Student: One arginine stands out at this site on a bacterial adenine methyltransferase, sitting on a helix while nearly all the other site residues lie in loops. How do substitutions change a 74-residue minibinder's fit there?

Target: MYSSHTDCWATPQAFFDQLNGEFGFTLDVCATAENAKCSAFFSPEVDGLVQQWTGICWMNPPYGRSIGRWVQKAFESAMGNGATVVCLLPARTDTRWWHDYCMSAQEIRFVKGRLRFGGGENSAPFPSAIVVFRPNASTTGVLEISAINNNGGAK

Starting binder: QEEEIAALFEQLEQEYEEAMEALRQRAIEVIESKDGENREEALEEIQDEREDVEDDYEALWFRIDELQQEARRQ

In silico complex, binder last:
Amino acid sequence: MYSSHTDCWATPQAFFDQLNGEFGFTLDVCATAENAKCSAFFSPEVDGLVQQWTGICWMNPPYGRSIGRWVQKAFESAMGNGATVVCLLPARTDTRWWHDYCMSAQEIRFVKGRLRFGGGENSAPFPSAIVVFRPNASTTGVLEISAINNNGGAK
Amino acid sequence: QEEEIAALFEQLEQEYEEAMEALRQRAIEVIESKDGENREEALEEIQDEREDVEDDYEALWFRIDELQQEARRQ
Repeated sequence: MYSSHTDCWATPQAFFDQLNGEFGFTLDVCATAENAKCSAFFSPEVDGLVQQWTGICWMNPPYGRSIGRWVQKAFESAMGNGATVVCLLPARTDTRWWHDYCMSAQEIRFVKGRLRFGGGENSAPFPSAIVVFRPNASTTGVLEISAINNNGGAK
Repeated sequence: QEEEIAALFEQLEQEYEEAMEALRQRAIEVIESKDGENREEALEEIQDEREDVEDDYEALWFRIDELQQEARRQ
């Protein structure tokens, strides 16, 4: 039926800009018109889970019980559609979706510190990771693990 | 408004801690009363429920954080 109607979380802009400088994102797979980070994006009304993902994708999915479906879609899009998908996820390393999909990614970058979503003053109460699914290394891949700074600009 | 948002965060934390403690107590009971495959299956079910509790916590935290930001925009 639906993914969540209300679960479009804002990506921290400065953190996105850092990664965008590296990856050159062309599609935001889960956004609203108000918080989209790319001119091309999928909204809740369109539902990114049922769309084709191509190019260099940014995924800040709705957190909650459906997050595993988003992670699965990211993995499958890299494997089957030639997409590169860069995911911003909670670092929940004990979950089924972490082991089923994230452990098959090409890169995992653990975020130093805690992100502030939505531009607010509250730091998230959970650690974050960037998980990169790439098409050209998905079947032969050595998983690269690194850290990434939580750079919102000046402290 | 600000007091209401703070109360929502506090309620979220309390409900999370209560749910996690209940699961911890169930895991202790399983360890003390079951063995073999029965224990393994029961512990796996508890882990699945723990994942649901964590998923719900994260989703609700974002909802409350969003409400706070909307209130501050006046």

Tutor: That arginine is the target's R96, which the binder meets with its second helix. Every structure and effect here is computed, and none is confirmed by experiment. Each variant is compared with the reference, the best design so far, initially the starting binder.

Student: What does D48N+F62A do to the binder?

Tutor: Predicted binding is much weaker, with no reliable pose. In the reference, D48 forms a salt bridge with target R96, and F62 nestles against target Y63, F117 and F126. Losing either the charge or the ring could be responsible.

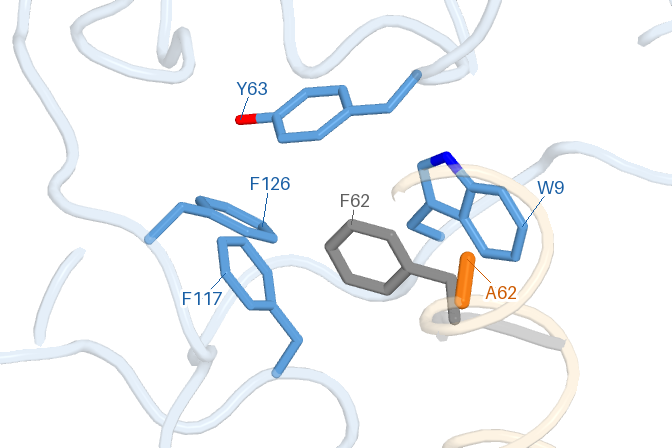
F62A, overlaid on the reference pose, near target W9, Y63, F117 and F126, with the old side chain gray, the new one orange and the target blue. Only one of the repeated predictions is pictured each time, with dashes for its possible hydrogen bonds; the text goes by what most predictions agree on, which may be fewer bonds.

Student: And Y57F+Q69L?

Tutor: It ranks about the same, so the reference stays. Position 57 rests on target P125 with or without its hydroxyl, suggesting the ring suffices. Q69 lies against target G120, whereas leucine only grazes G118.

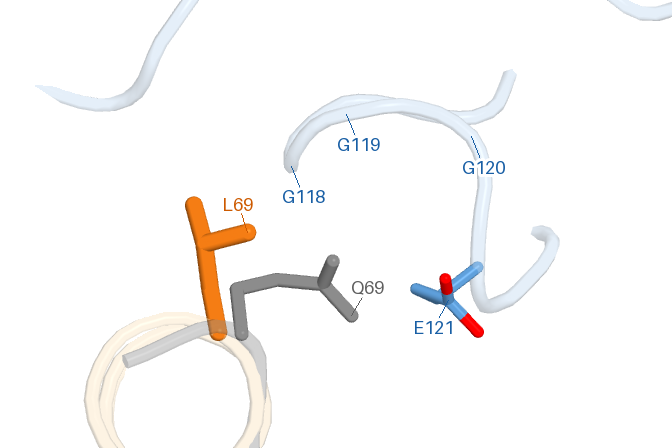
Q69L beside target G118, G119, G120 and E121.

Student: How does F9R+D48A fare?

Tutor: The modelled interaction gets far weaker, and its placement is uncertain. Alanine cannot pair with target R96, but arginine also puts a charge on the first helix, where F9 brushes target N122. The two effects cannot be separated.

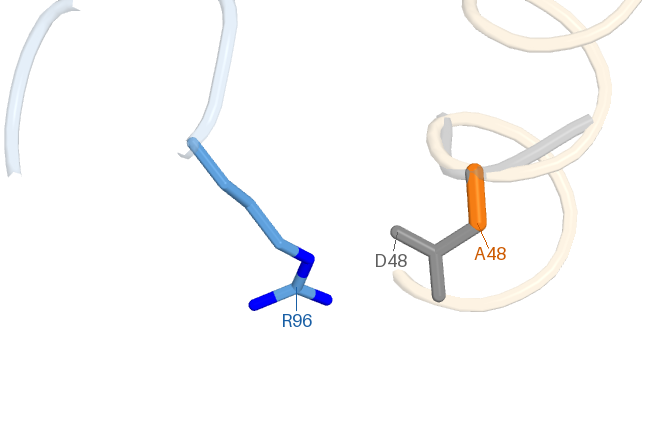
D48A near target R96, overlaid on the reference pose.

Student: What about E51D+D55S?

Tutor: It is predicted to be neutral and is not kept. D51 retains the packing on target T95 and makes a backbone hydrogen bond with R92, but lies near the like-charged D94. S55 stays against target G64 and R65, trading a salt bridge to R92 for a hydrogen bond. The charge at 55 may be dispensable.

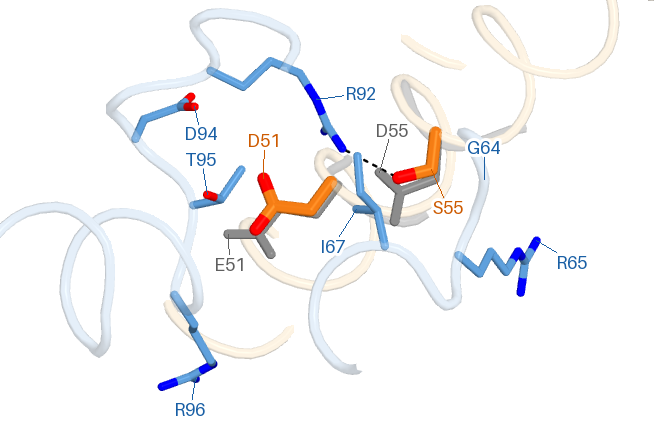
E51D+D55S among target G64, R65, R92, D94, T95 and R96.

Student: What comes of D48W+D56I?

Tutor: It ranks far lower, without a dependable pose. Hydrophobic side chains replace the acids that pair with target R96 and R65. All three variants lacking D48 fare badly, which implicates that salt bridge, though each carries another substitution.

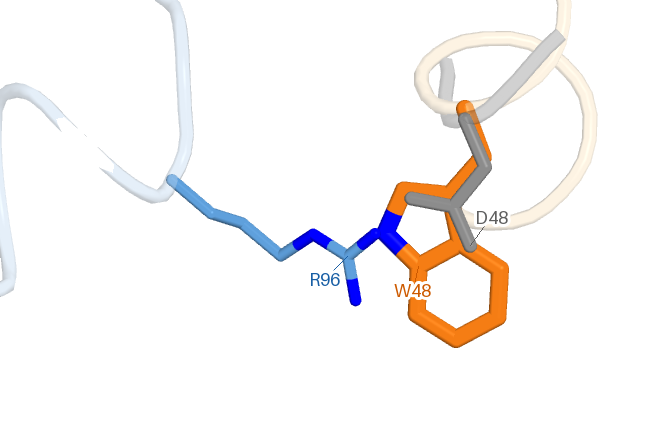
D48W beside target R96.

Student: And S33N+Q68H?

Tutor: Predicted binding is stronger, and this becomes the reference. Position 33, in a binder loop, has no lasting target contact either way. H68 keeps glutamine's hydrogen bond to target N122, and also packs against and hydrogen bonds with E121. A ring with polar nitrogens plausibly suits this polar loop. Elsewhere, binder F9 settles against N122, and Q47 hydrogen bonds with target D94.

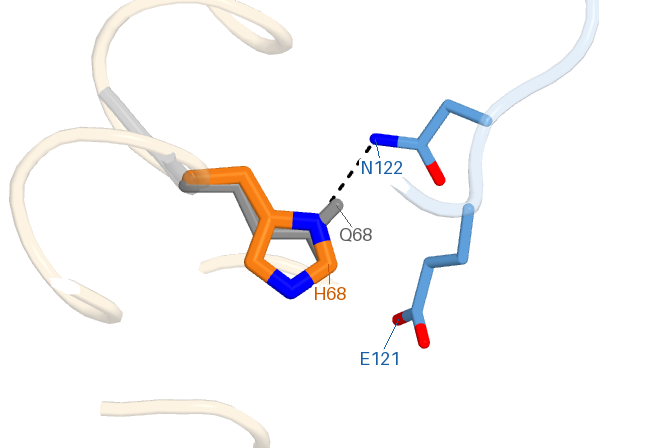
Q68H with target E121 and N122.

Student: What happens with K34L+H68Q?

Tutor: It ranks lower. Loop position 34 stays clear of the target, while the restored glutamine holds N122 but loses E121. That supports histidine as the source of the earlier gain, although K34L could contribute to this drop.

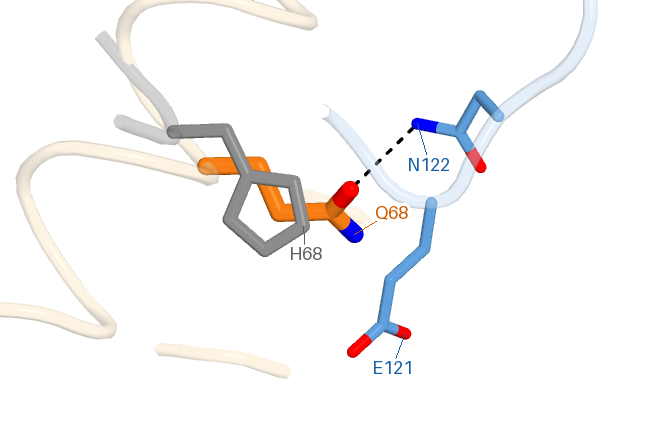
H68Q with target E121 and N122.

Student: How about F62Y+R72H?

Tutor: The pair is expected to reduce affinity. Y62 adds a hydrogen bond to target N60 and keeps Y63 and F117, but loses F126. H72 touches target E121 without arginine's salt bridge. The new bond apparently fails to offset these losses.

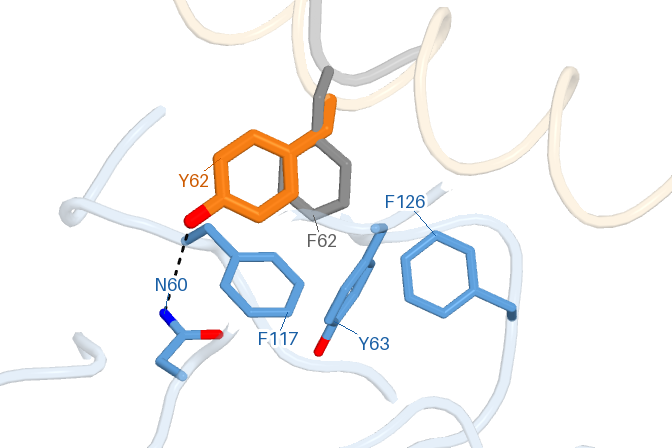
F62Y among target N60, Y63, F117 and F126.

Student: And F9Y+D56E?

Tutor: The modelled interaction gets much weaker, leaving no trustworthy pose. F9 gains a hydroxyl beside target N122, and the acid pairing with target R65 grows by one carbon. Those contacts do not explain so large a drop from such mild changes.

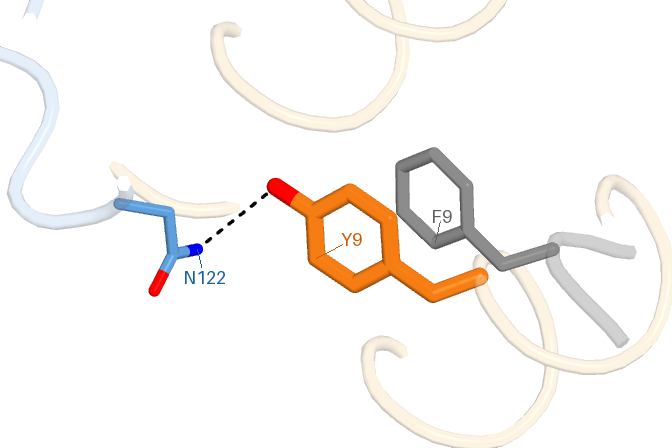
F9Y near target N122.

Student: What does E58Q+D65L give?

Tutor: Predicted binding is weaker. Q58 still lies on target P90 and F126, but its salt bridge with R92 becomes a hydrogen bond. L65 packs against target F117 and N122, giving up aspartate's hydrogen bonds to N122 and the G118 backbone. Binder F9 also leaves N122. Extra nonpolar contact seems a poor exchange for these polar links.

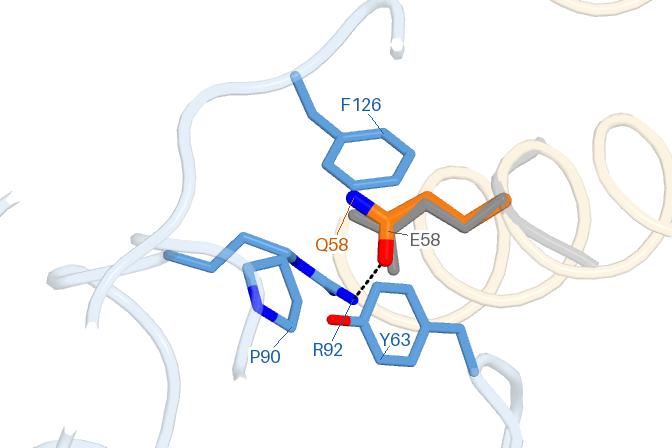
E58Q with target Y63, P90, R92 and F126.

Student: What about E54Y+D55H?

Tutor: It is predicted to be strongly deleterious. Y54 reaches beyond target R92 to T95 and D94, hydrogen bonding with the latter. H55 adds contact with target I67 and a hydrogen bond to W97, but loses the R92 salt bridge, and binder E51 loses its backbone hydrogen bond with R92. Despite the added contacts, two rings may crowd this spot while leaving R92 short of acidic partners.

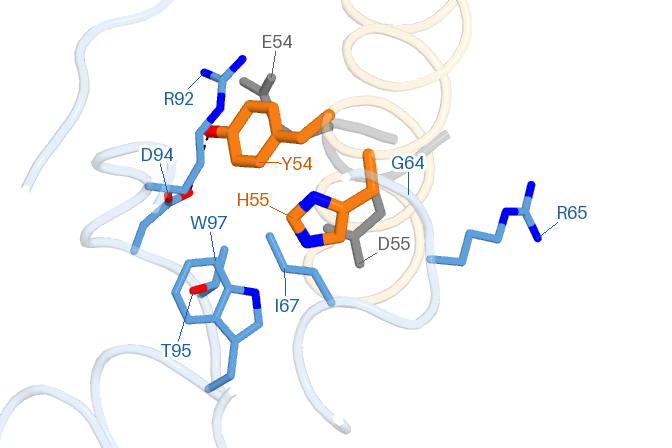
E54Y+D55H among target G64, R65, I67, R92, D94, T95 and W97.

Student: And D55A+F62M?

Tutor: This is expected to enhance affinity, and it becomes the reference. A55 remains against target G64 and R65. It cannot form a salt bridge with R92, but binder E54 now does, and E58 packs against R92 too, although E51 loses its backbone bond there. M62 keeps target Y63, F117 and F126, perhaps because a flexible hydrophobic chain adapts well to their rings. Neither substitution can take the credit alone.

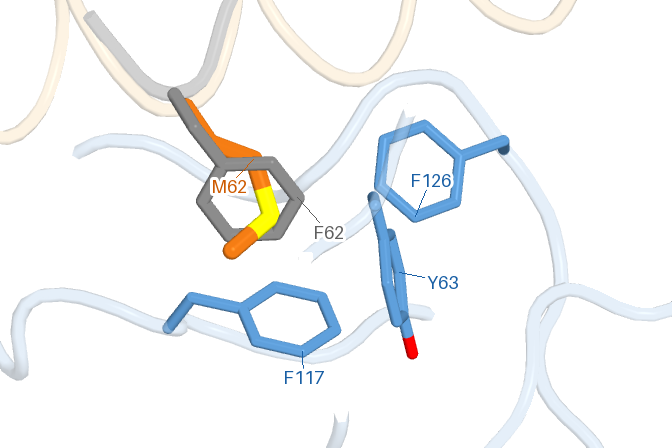
F62M against target Y63, F117 and F126.

Student: How does R50K+D52L do?

Tutor: It ranks much lower, and no convincing pose emerges. R50 has no stable target contact, whereas D52 packs against target R65 and pairs with its charge. Leucine cannot supply that salt bridge, making it the likelier cause.

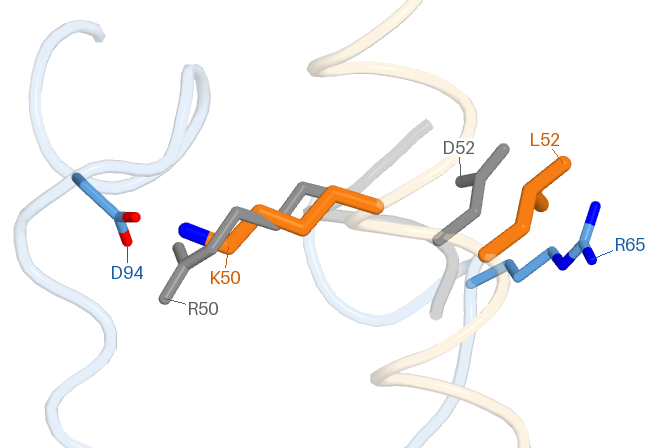
R50K+D52L near target R65 and D94, overlaid on the reference pose.

Student: What about A22G+E66Q?

Tutor: Predicted binding is essentially unchanged, and the reference stays. Neither position, one on each helix, engages the target consistently before or after.

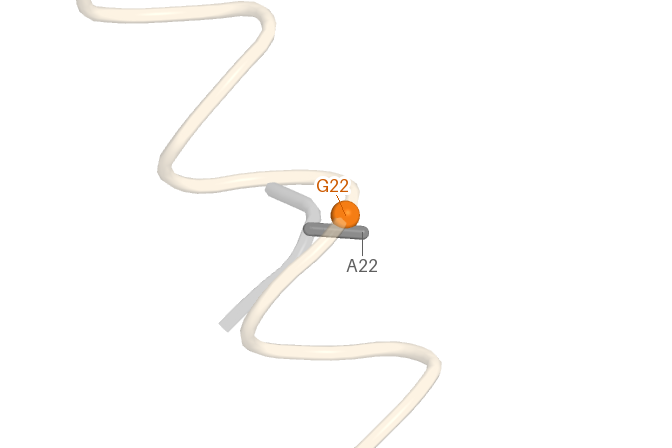
A22G, with no target residue close enough to draw.

Student: And R50K+A59K?

Tutor: Predicted binding is far weaker, with the pose unresolved. A59 just skims target Y63 and G64, so a long lysine may lack room, and it could repel nearby R65. R50K, shared with another poor variant, is also a suspect.

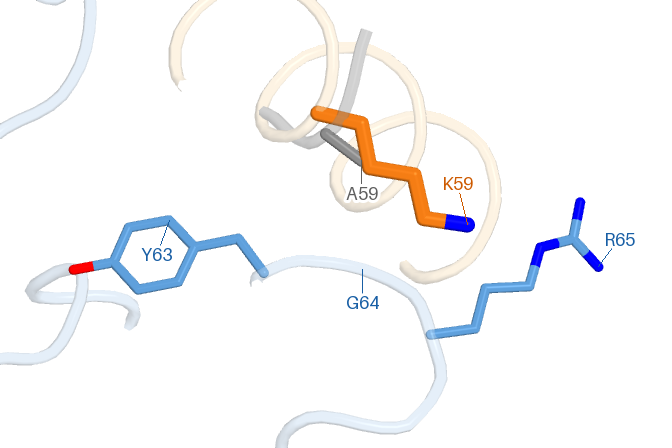
A59K near target Y63, G64 and R65, overlaid on the reference pose.

Student: What follows from E54R+E58D?

Tutor: It is expected to reduce affinity sharply, and the binder has no reliable placement. Both glutamates pair with target R92 in the reference, and E58 also lies against Y63, P90 and F126. Arginine at 54 would face a like charge, while the shorter aspartate may not reach its partners.

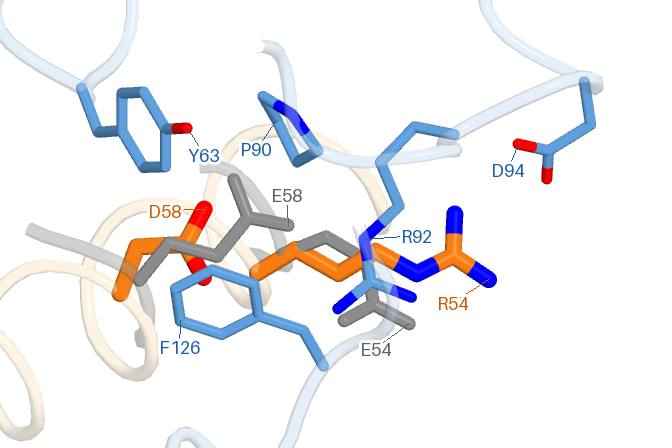
E54R+E58D near target Y63, P90, R92, D94 and F126, overlaid on the reference pose.

Student: How about R50K+D65N?

Tutor: It ranks level with the reference and is not kept. K50 gains a salt bridge with target D94. N65 keeps the hydrogen bond to target N122 and shifts its backbone partner from G118 to F117, so hydrogen bonding may matter more than charge there. Since R50K is tolerated here, D52L and A59K look more responsible for the earlier drops.

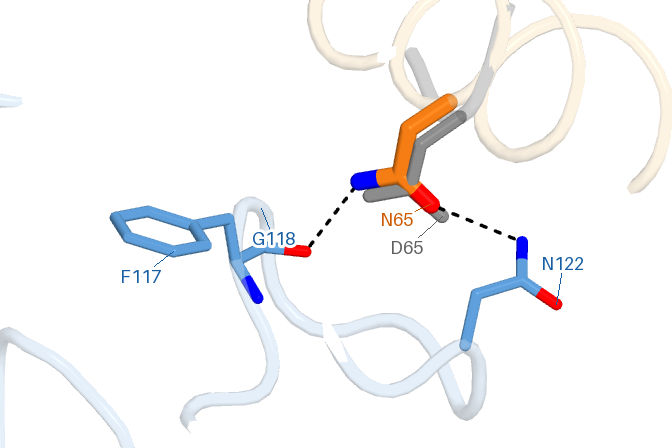
D65N with target F117, G118 and N122.

Student: And A6K+E66Q?

Tutor: The modelled interaction holds steady, and so does the reference. Positions 6 and 66 make no persistent target contact with either side chain, which probably explains it.

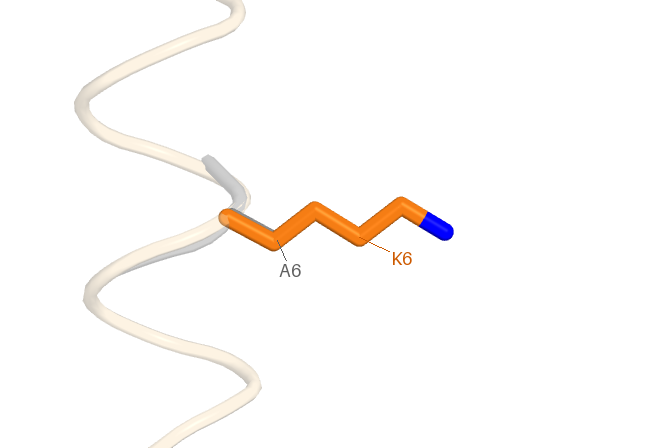
A6K, with no target residue close enough to draw.

Student: Which design comes out best?

Tutor: The one carrying S33N+D55A+F62M+Q68H. It ranks far above the start, and its interface is predicted with confidence.

Final binder: QEEEIAALFEQLEQEYEEAMEALRQRAIEVIENKDGENREEALEEIQDEREDVEADYEALWMRIDELHQEARRQ

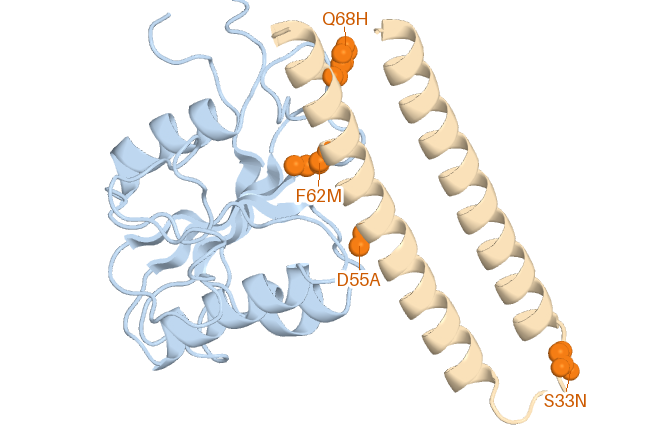
The final complex, with the target pale blue, the binder pale orange and side chains that differ from the start as orange spheres.

Student: So what does this target want from a binder?

Tutor: The predictions favor a helix that offers acids to the target's arginines: D48 to R96, D52 and D56 to R65, and E54 and E58 to R92. Between them, they favor small residues at 55 and 59, near target G64.

Further along, they favor a hydrophobic side chain such as methionine at 62, against target Y63, F117 and F126. Binder W61 lies along target N122 to P125, though no variant tests it, and either ring tried at 57 covers P125. The target loop bearing E121 and N122 suits a hydrogen-bonding residue at 65, histidine at 68 and arginine at 72.

The predictions argue against stripping the acids at 48, 52, 56 or 58, altering F9, putting positive charge at 54 or 59, adding rings at 54 and 55, or using alanine or tyrosine at 62 or leucine at 65. Because every variant changes two residues, each preference for a single position remains an inference.